# Side-chain preferences of a minibinder for BH3125

The binder covers a mostly helical surface of the BH3125 protein from Bacillales. At its centre, a run of prolines leads into a tyrosine and forms a largely nonpolar patch, bordered by a glutamate and a lysine. A neighbouring helix presents a histidine, and a glycine-rich loop marks the edge of the site.

The target sequence is: MKVSSKGEYCLRALIILAKQPERRFTVHELSKHTLVPPPYLEKLLSQLRVLSYITSKRGKGGGYQLSRDARDISMGEVIRQLEGPLAPMSCVSVTSYQSCELEQGCLLKPLWGLVRDTVANVLDQTTLADLIENKLGQRKVK

The starting design, a 66-residue minibinder, is: GKPSSDQDKYIEYMSPENKAEMLAIYEKYGGAKMTDEQMPKMFEQAPEKLKAAFMEASAKLEEEAQ

The predicted pose of the binder on its target:
């Protein structure tokens, strides 16, 4: 699993919108906060709207707004929608499984399965609300 | 890909010289065949005067929407 510029920039935009969920943001405002160039940000916002993460309104007072409760938006969902499968190998992918000729008795498949499950567990249990509340960054080393 | 209607409006606010330069850069990065990986690089590596023009265009577009 690799997070592209598209994934990173989309997450930046979602975080800004989630911090003030009742406010609409213009492209200019979002570009300033995210440091994503406006023409590219337009493309990303269009994709987020198609995926139903945001809504848009034209005219005075218009802009973009988060369409779903941030507590209901998991990072695992968002990453799968933007980047595709979380699994490092297709033979352990839950969403895009592909077998291989060595799968029977494969000693590597349990390893990649553990990696996939660990990544999926972290991402699926982390919501957009968790990010804006900085819960992950506030953890202390015991 | 080629600038869509969502992106075309930024180009419309550019001077003819900046518009021509941006179109040349767009074609250099593949034009209509541009990949999703190439597109952010094109905008990030654009000359600073074009980046400033994008921000100016976004501010003007916001003002017109008010």
């Amino acid at each position: 699993m690799k997070v592209s510029s598209k994934g990173e920039y989309c997450l930046r935009a979602l975080i800004i919108l989630a911090k003030q969920p009742e406010r609409r943001f213009t492209v200019h405002e979002l570009s300033k906060h995210t440091l994503v160039p406006p023409p590219y940000l337009e493309k990303l916002l269009s994709q987020l709207r198609v995926l139903s993460y945001i809504t848009s309104k034209r005219g005075k007072g218009g802009g973009y707004q988060l369409s779903r409760d941030a507590r209901d938006i998991s990072m695992g969902e968002v990453i799968r929608q933007l980047e595709g499968p979380l699994a490092p190998m297709s033979c352990v992918s839950v969403t895009s499984y592909q077998s291989c000729e060595l799968e029977q008795g494969c000693l590597l498949k349990p390893l990649w399965g553990l990696v996939r499950d660990t990544v999926a567990n972290v991402l699926d249990q982390t919501t957009l609300a968790d990010l804006i509340e900085n819960k992950l960054g506030q953890r202390k080393v015991k | 890909g080629k600038p869509s209607s969502d992106q075309d409006k930024y180009i419309e606010y550019m001077s003819p010289e900046n518009k021509a330069e941006m179109l040349a850069i767009y074609e250099k990065y593949g034009g209509a065949k541009m990949t999703d990986e190439q597109m952010p690089k094109m905008f990030e590596q654009a000359p600073e005067k074009l980046k400033a023009a994008f921000m100016e265009a976004s501010a003007k577009l916001e003002e017109e929407a008010q």

Binder Y10, F43 and F54, from helices 1, 3 and 4, gather around the target's P37, P38, P39 and Y40, and helix 4 continues past target H28 and T26 towards K60. All structures and binding effects described here come from computation, and none is an experimental observation. Each mutant is made from, and compared with, the best design so far, called the reference.

## The flanks of the site

The first mutant, A59V/E62Y, is predicted to be strongly deleterious. In the starting design, both binder residues lie against target H28, and E62 also hydrogen bonds to target T26. The mutant cannot be placed reliably, so its contacts are unknown. A branched valine and a bulky tyrosine may crowd the histidine, but their effects cannot be separated.

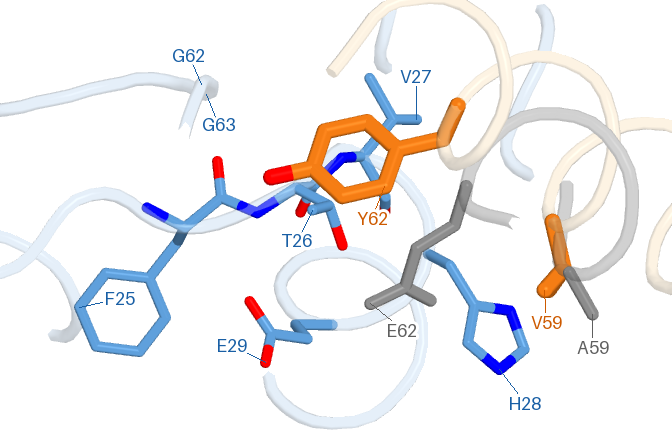
A59V/E62Y is overlaid on the reference pose near target T26, H28 and E29, with old side chains in gray, new ones in orange and target residues in blue. Each close-up shows one of several predicted models, with close polar atoms joined by dashes; a bond that most other predictions lack is treated as absent in the text.

M39E/E62R leaves computed binding about where it was. Binder E39 keeps the methionine's contacts with target Y40 and K43 and adds a salt bridge to the lysine. At binder position 62, arginine turns a like-charge encounter with target E29 into a salt bridge, but gives up the hydrogen bond to T26. Exposed ion pairs often repay little more than their desolvation cost, which may explain the tie, although the changes could also cancel. Neither is kept.

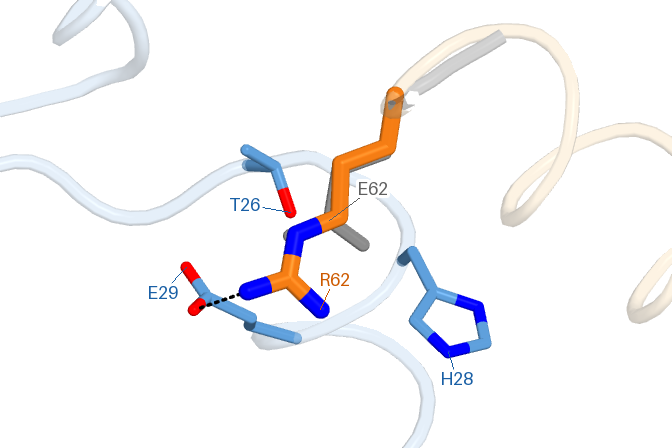
E62R is shown with target T26, H28 and E29.

## Aromatic residues around the prolines

Y10L/P40M scores far below the starting design in the prediction. Binder Y10 normally covers target P38 and P39 and hydrogen bonds to E42, while binder P40 rests on target S5 and Y40. Leucine has neither ring nor hydroxyl, and methionine replaces a compact, rigid residue with a long, flexible one. Either change could explain why no dependable binding mode emerges.

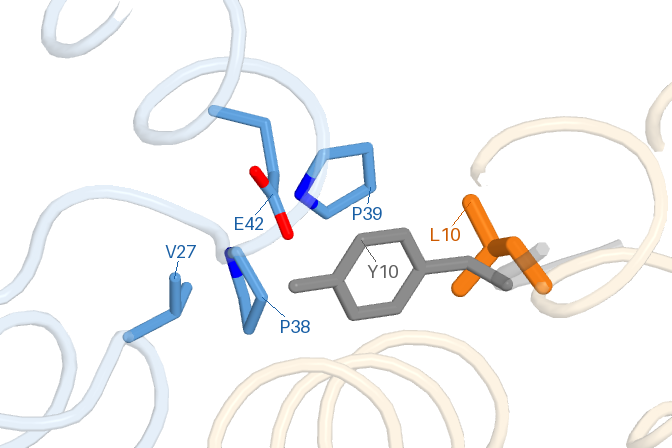
Y10L is laid onto the reference pose beside target P38, P39 and E42.

With Y10F/F43W, computed binding goes down sharply, and the binder's position becomes uncertain. Both residues remain aromatic, but F10 cannot hydrogen bond to target E42, and tryptophan needs more room than binder F43 occupies against target P37, P39 and Y40. Aromatic character alone appears insufficient at one or both positions.

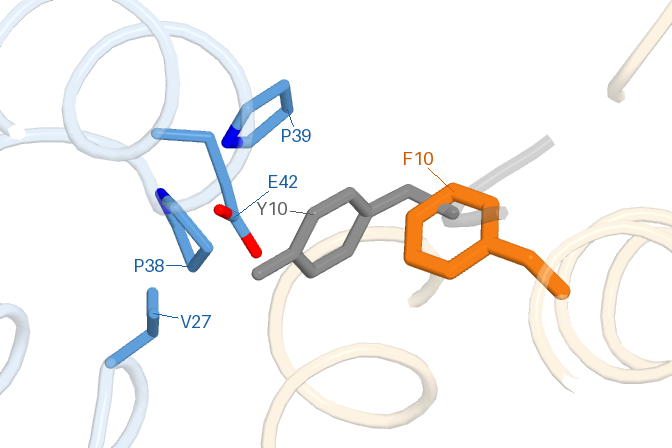
Y10F is superimposed on the reference pose with target V27, P38, P39 and E42.

Y10F/A65N also comes out far behind in the prediction, with no well-defined complex. Binder A65 hydrogen bonds to target K60 through the backbone, which asparagine could in principle still do. The change shared with the previous mutant points to the tyrosine's bond with target E42, though the partner changes prevent a firm attribution.

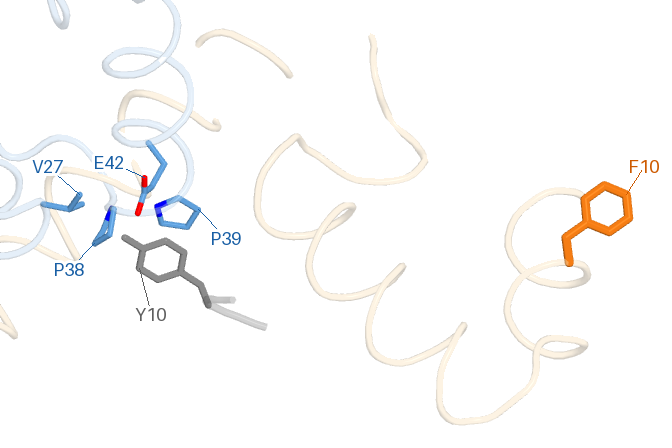
Y10F, from Y10F/A65N, is placed on the reference pose near target P38, P39 and E42.

F43V on its own is predicted to be harmful. The phenyl ring on binder helix 3 spans target P37, P39 and Y40, and with valine the binder has no reliable placement. Proline rings stack well against aromatic faces, so a short, branched side chain probably lacks both the reach and the flat surface that suit this patch.

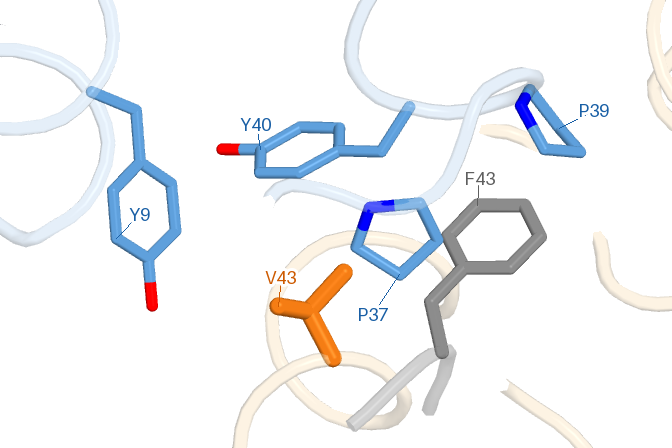
F43V is shown with target Y9, P37, P39 and Y40.

## Helix 4 near target T26 and H28

E62D is predicted to be beneficial and becomes the new reference. The binder's aspartate retains the packing and hydrogen bond with target T26, but no longer lies against H28 or close to the negative charge of E29. Being one methylene shorter plausibly preserves the useful polar contact while easing repulsion. The earlier arginine also removed that repulsion, but lost the hydrogen bond.

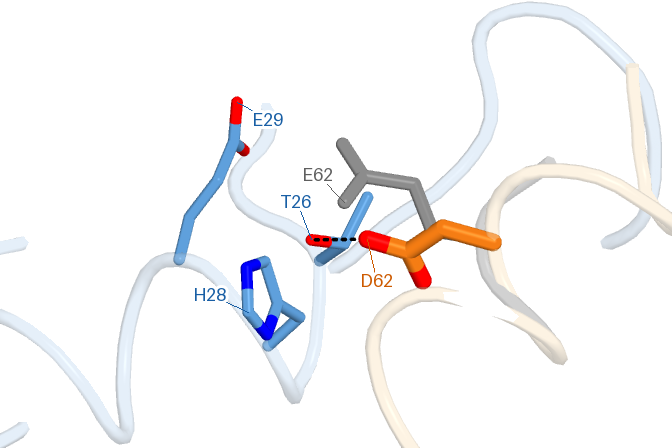
E62D is shown beside target T26, H28 and E29.

Q7M/A59L, added to E62D, comes out ahead in the prediction, and both changes are carried forward. Binder Q7 had a hydrogen bond to the backbone of target P39, whereas M7 only grazes that proline. Binder L59, like the alanine, rests on target H28 and may cover it more fully. Elsewhere, binder M55 gains a backbone hydrogen bond to H28, and binder Q66 meets target K60 and bonds to the G61 backbone, while binder A65 loses its bond to K60. Helix 4 may be better seated, but neither change can be credited alone.

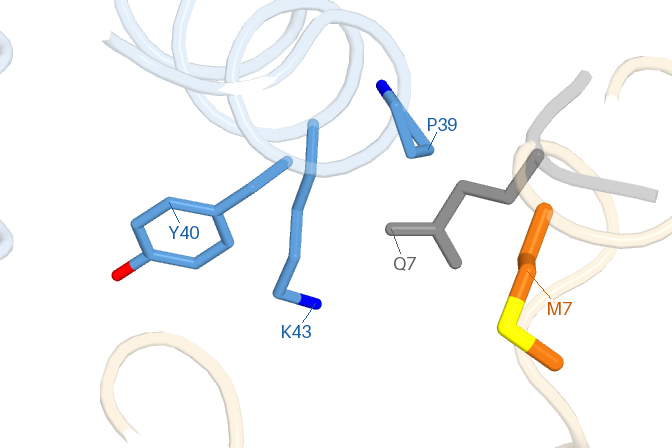
Q7M is shown with target P39, Y40 and K43.

Computed binding goes down steeply with L59F. Leucine fits against target H28, whereas the phenylalanine mutant yields no trustworthy pose. Since this is a single change, it suggests that the space beside the histidine accommodates alanine or leucine but not a larger, rigid ring.

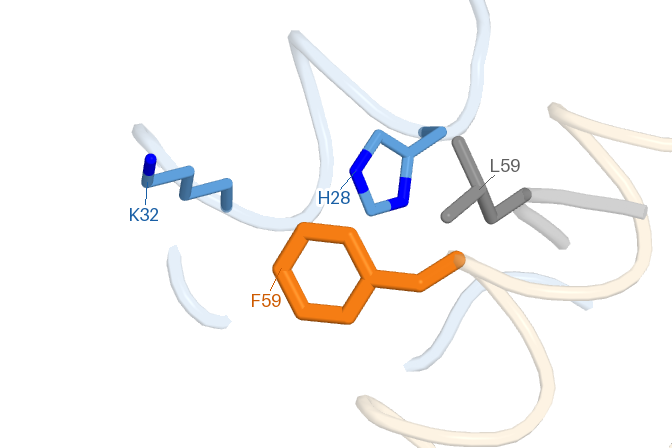
L59F is shown next to target H28 and K32.

F54Y/D62E is predicted to be deleterious. Binder Y54 touches target P38 and P39 just as the phenylalanine does. The restored binder E62 still hydrogen bonds to target T26 but brings its charge back towards E29. This agrees with the earlier preference for aspartate, although the tyrosine may also contribute to the loss.

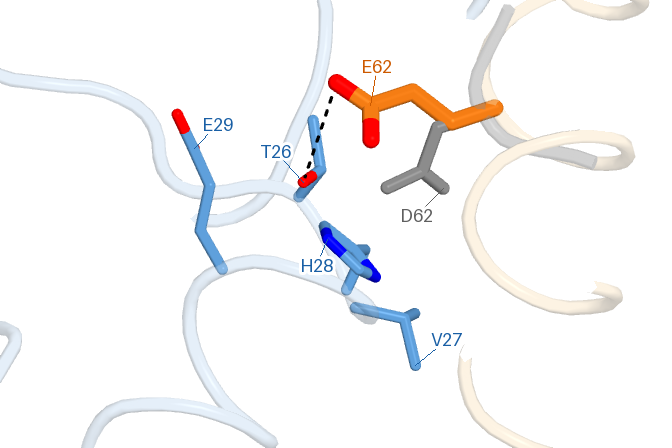
D62E is shown with target T26, V27, H28 and E29.

## The central patch and its surroundings

M39I/F43I falls far behind the reference in the prediction and cannot be positioned with confidence. The original binder residues sit together on helix 3, M39 against target Y40 and K43, and F43 against target P37, P39 and Y40. Isoleucine is also hydrophobic, but it is shorter and branches near the backbone, so shape is the likely problem at either position or both.

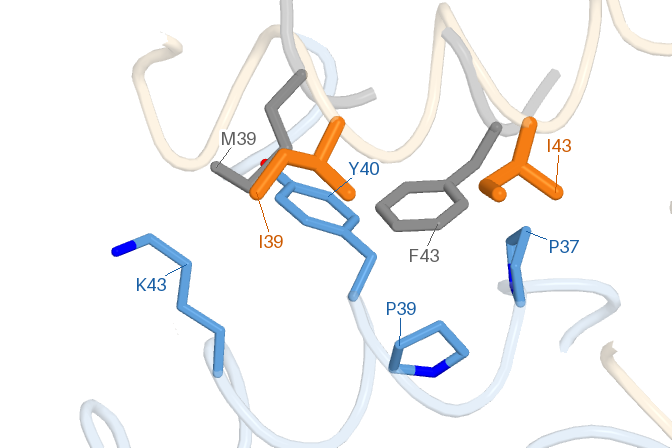
M39I/F43I is overlaid on the reference pose with target P37, P39, Y40 and K43.

With D6I/M14F, computed binding goes up, and this mutant takes over as the reference. Binder D6 lay against target E42, one acid beside another, whereas I6 contacts target P39 and K43. Binder Y10 stops packing against E42 but keeps its hydrogen bond. Trading repulsion for nonpolar contact is a reasonable explanation. Binder position 14, in a loop, has no persistent target contact before or after, though an indirect contribution cannot be excluded.

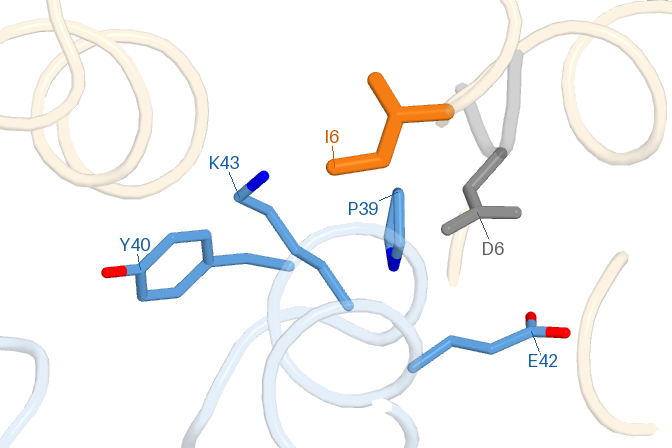
D6I is shown with target P39, Y40, E42 and K43.

E56A is predicted to be neutral and is not retained. Although position 56 belongs to binder helix 4, neither glutamate nor alanine makes lasting contact with the target there, which is consistent with the lack of effect.

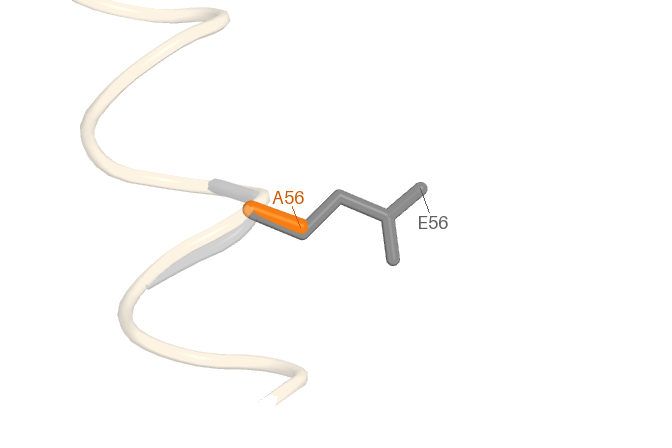
E56A is shown with no target residue near enough to draw.

Y10N/L59W scores far below the reference in the prediction, leaving no credible bound arrangement. Asparagine is polar, but probably too short to cover target P38 and P39 and reach E42 as binder Y10 does. Tryptophan replaces the leucine on target H28 with a ring system even larger than the disfavoured phenylalanine. Either change might suffice for the loss.

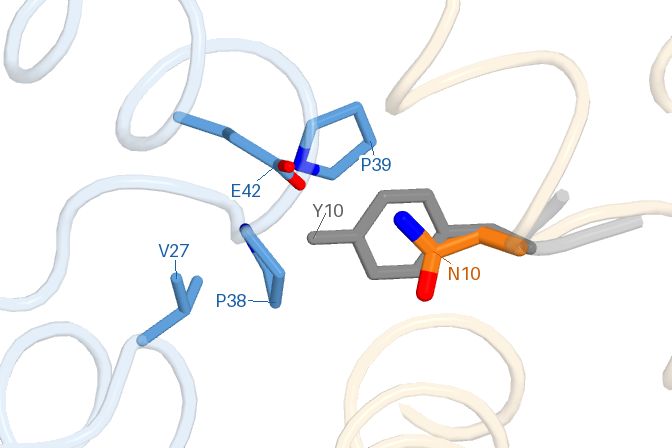
Y10N is laid onto the reference pose near target P38, P39 and E42.

The single change F43L is predicted to be very harmful. Leucine keeps the contact with target P37 but not those with P39 and Y40, and the binder shifts. Binder K9 loses its salt bridge to target E42, binder Y10 leaves target P38, and binder I6 moves from target K43 to P37. New contacts from binder D36 to target Y40 and from binder E37 to target S5 do not compensate. The phenyl ring thus seems to hold the wider interface in register.

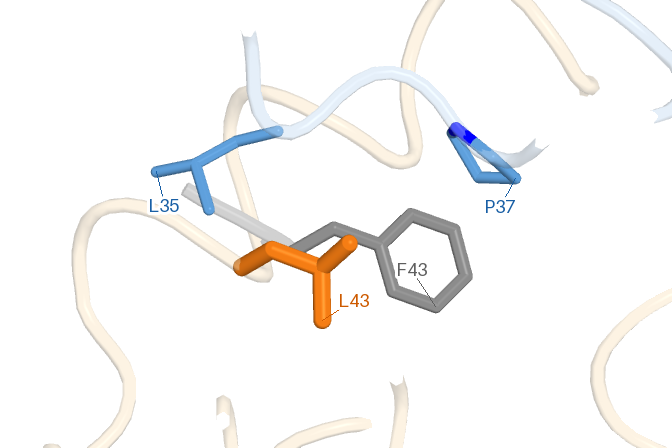
F43L is shown near target L35 and P37, with the reference binder laid onto the mutant's pose.

## The middle of helix 4 and outlying positions

S58H sends computed binding far down. The small binder serine sits against target H28 and P38 and hydrogen bonds to the histidine. No reliable pose is obtained for the mutant, but an imidazole ring is probably too large for this space, even though it too can form hydrogen bonds.

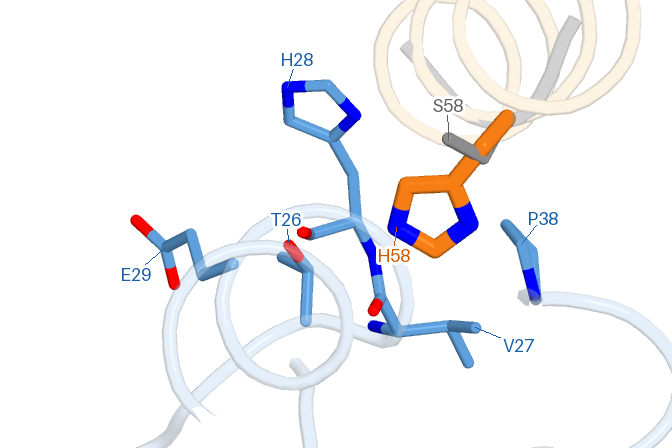
S58H is superimposed on the reference pose with target T26, H28 and P38.

F54Y, now made alone, comes out behind in the prediction. Both rings lie on target P38 and P39, so the contacts do not explain the difference, though partial burial of the hydroxyl is one possibility. The result also means that the loss with F54Y/D62E cannot be assigned to the glutamate alone.

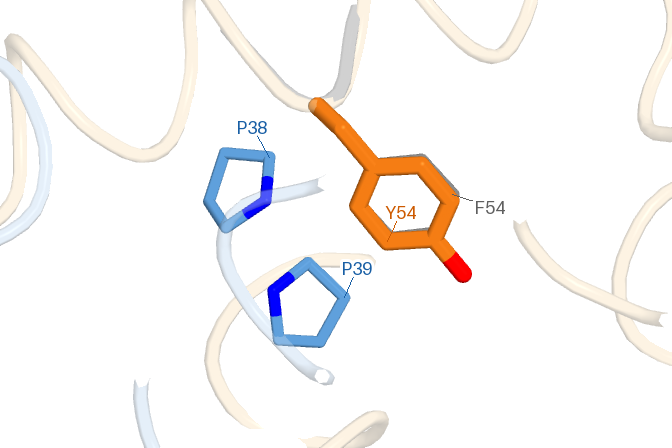
F54Y is shown against target P38 and P39.

A24K/K49H is predicted to be harmless but offers no gain, so the reference stands. These binder positions, in helices 2 and 4, do not consistently touch the target with either the old or the new side chains.

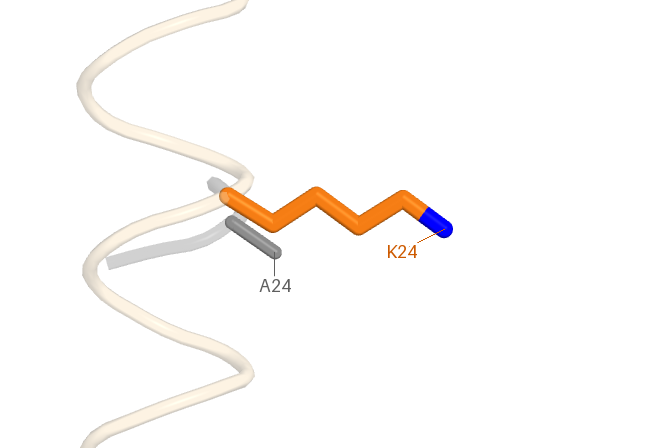
A24K is shown with no target residue close enough to appear.

## The interface as a whole

The best design carries D6I/Q7M/M14F/A59L/E62D. Its interface is modelled with confidence, and it comes out far ahead of the starting design in the prediction.

Its sequence is: GKPSSIMDKYIEYFSPENKAEMLAIYEKYGGAKMTDEQMPKMFEQAPEKLKAAFMEASLKLDEEAQ

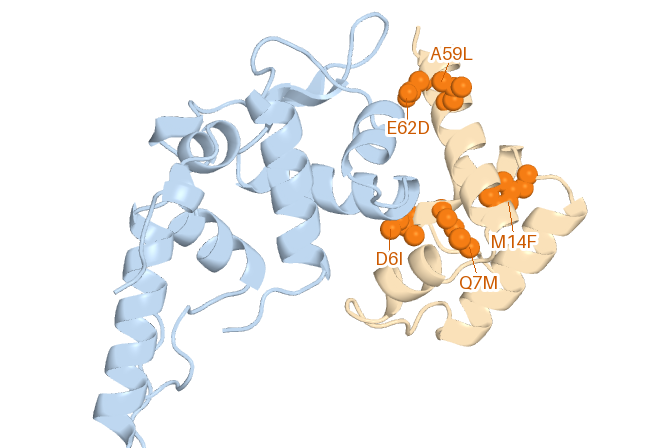
The whole final complex is shown with the target in pale blue, the binder in pale orange and side chains that differ from the start as orange spheres.

The predictions favour aromatic rings of particular shapes around the target's P37 to Y40. Binder position 43 calls for phenylalanine rather than valine or leucine, and position 54 for phenylalanine rather than tyrosine. Binder Y10, which covers the prolines and bonds to target E42, is best retained: every mutant lacking it falls far behind, although each carries a second change.

Near target H28, the preference is for modest size, with a small hydrogen-bonding serine at binder position 58, leucine accepted at 59, and rings avoided at both. At binder position 62, aspartate reaches target T26 while staying clear of E29. Isoleucine at binder position 6 likewise removes an acid from beside target E42, although its predicted benefit is seen only together with M14F, as that of A59L is only with Q7M.

The modelled interface is completed by binder K9 pairing with target E42, binder M39 and P40 on target Y40, binder E44 on target Y9, binder M55 on target S31, K32 and P38, and the backbone of binder A65 on target K60. None of these is tested in isolation. Added salt bridges and changes confined to noncontacting positions bring no net computed gain in the mutants examined. Overall, the predictions favour preserving the aromatic centre, limiting bulk beside the histidine, and keeping the binder's acids away from the target's glutamates.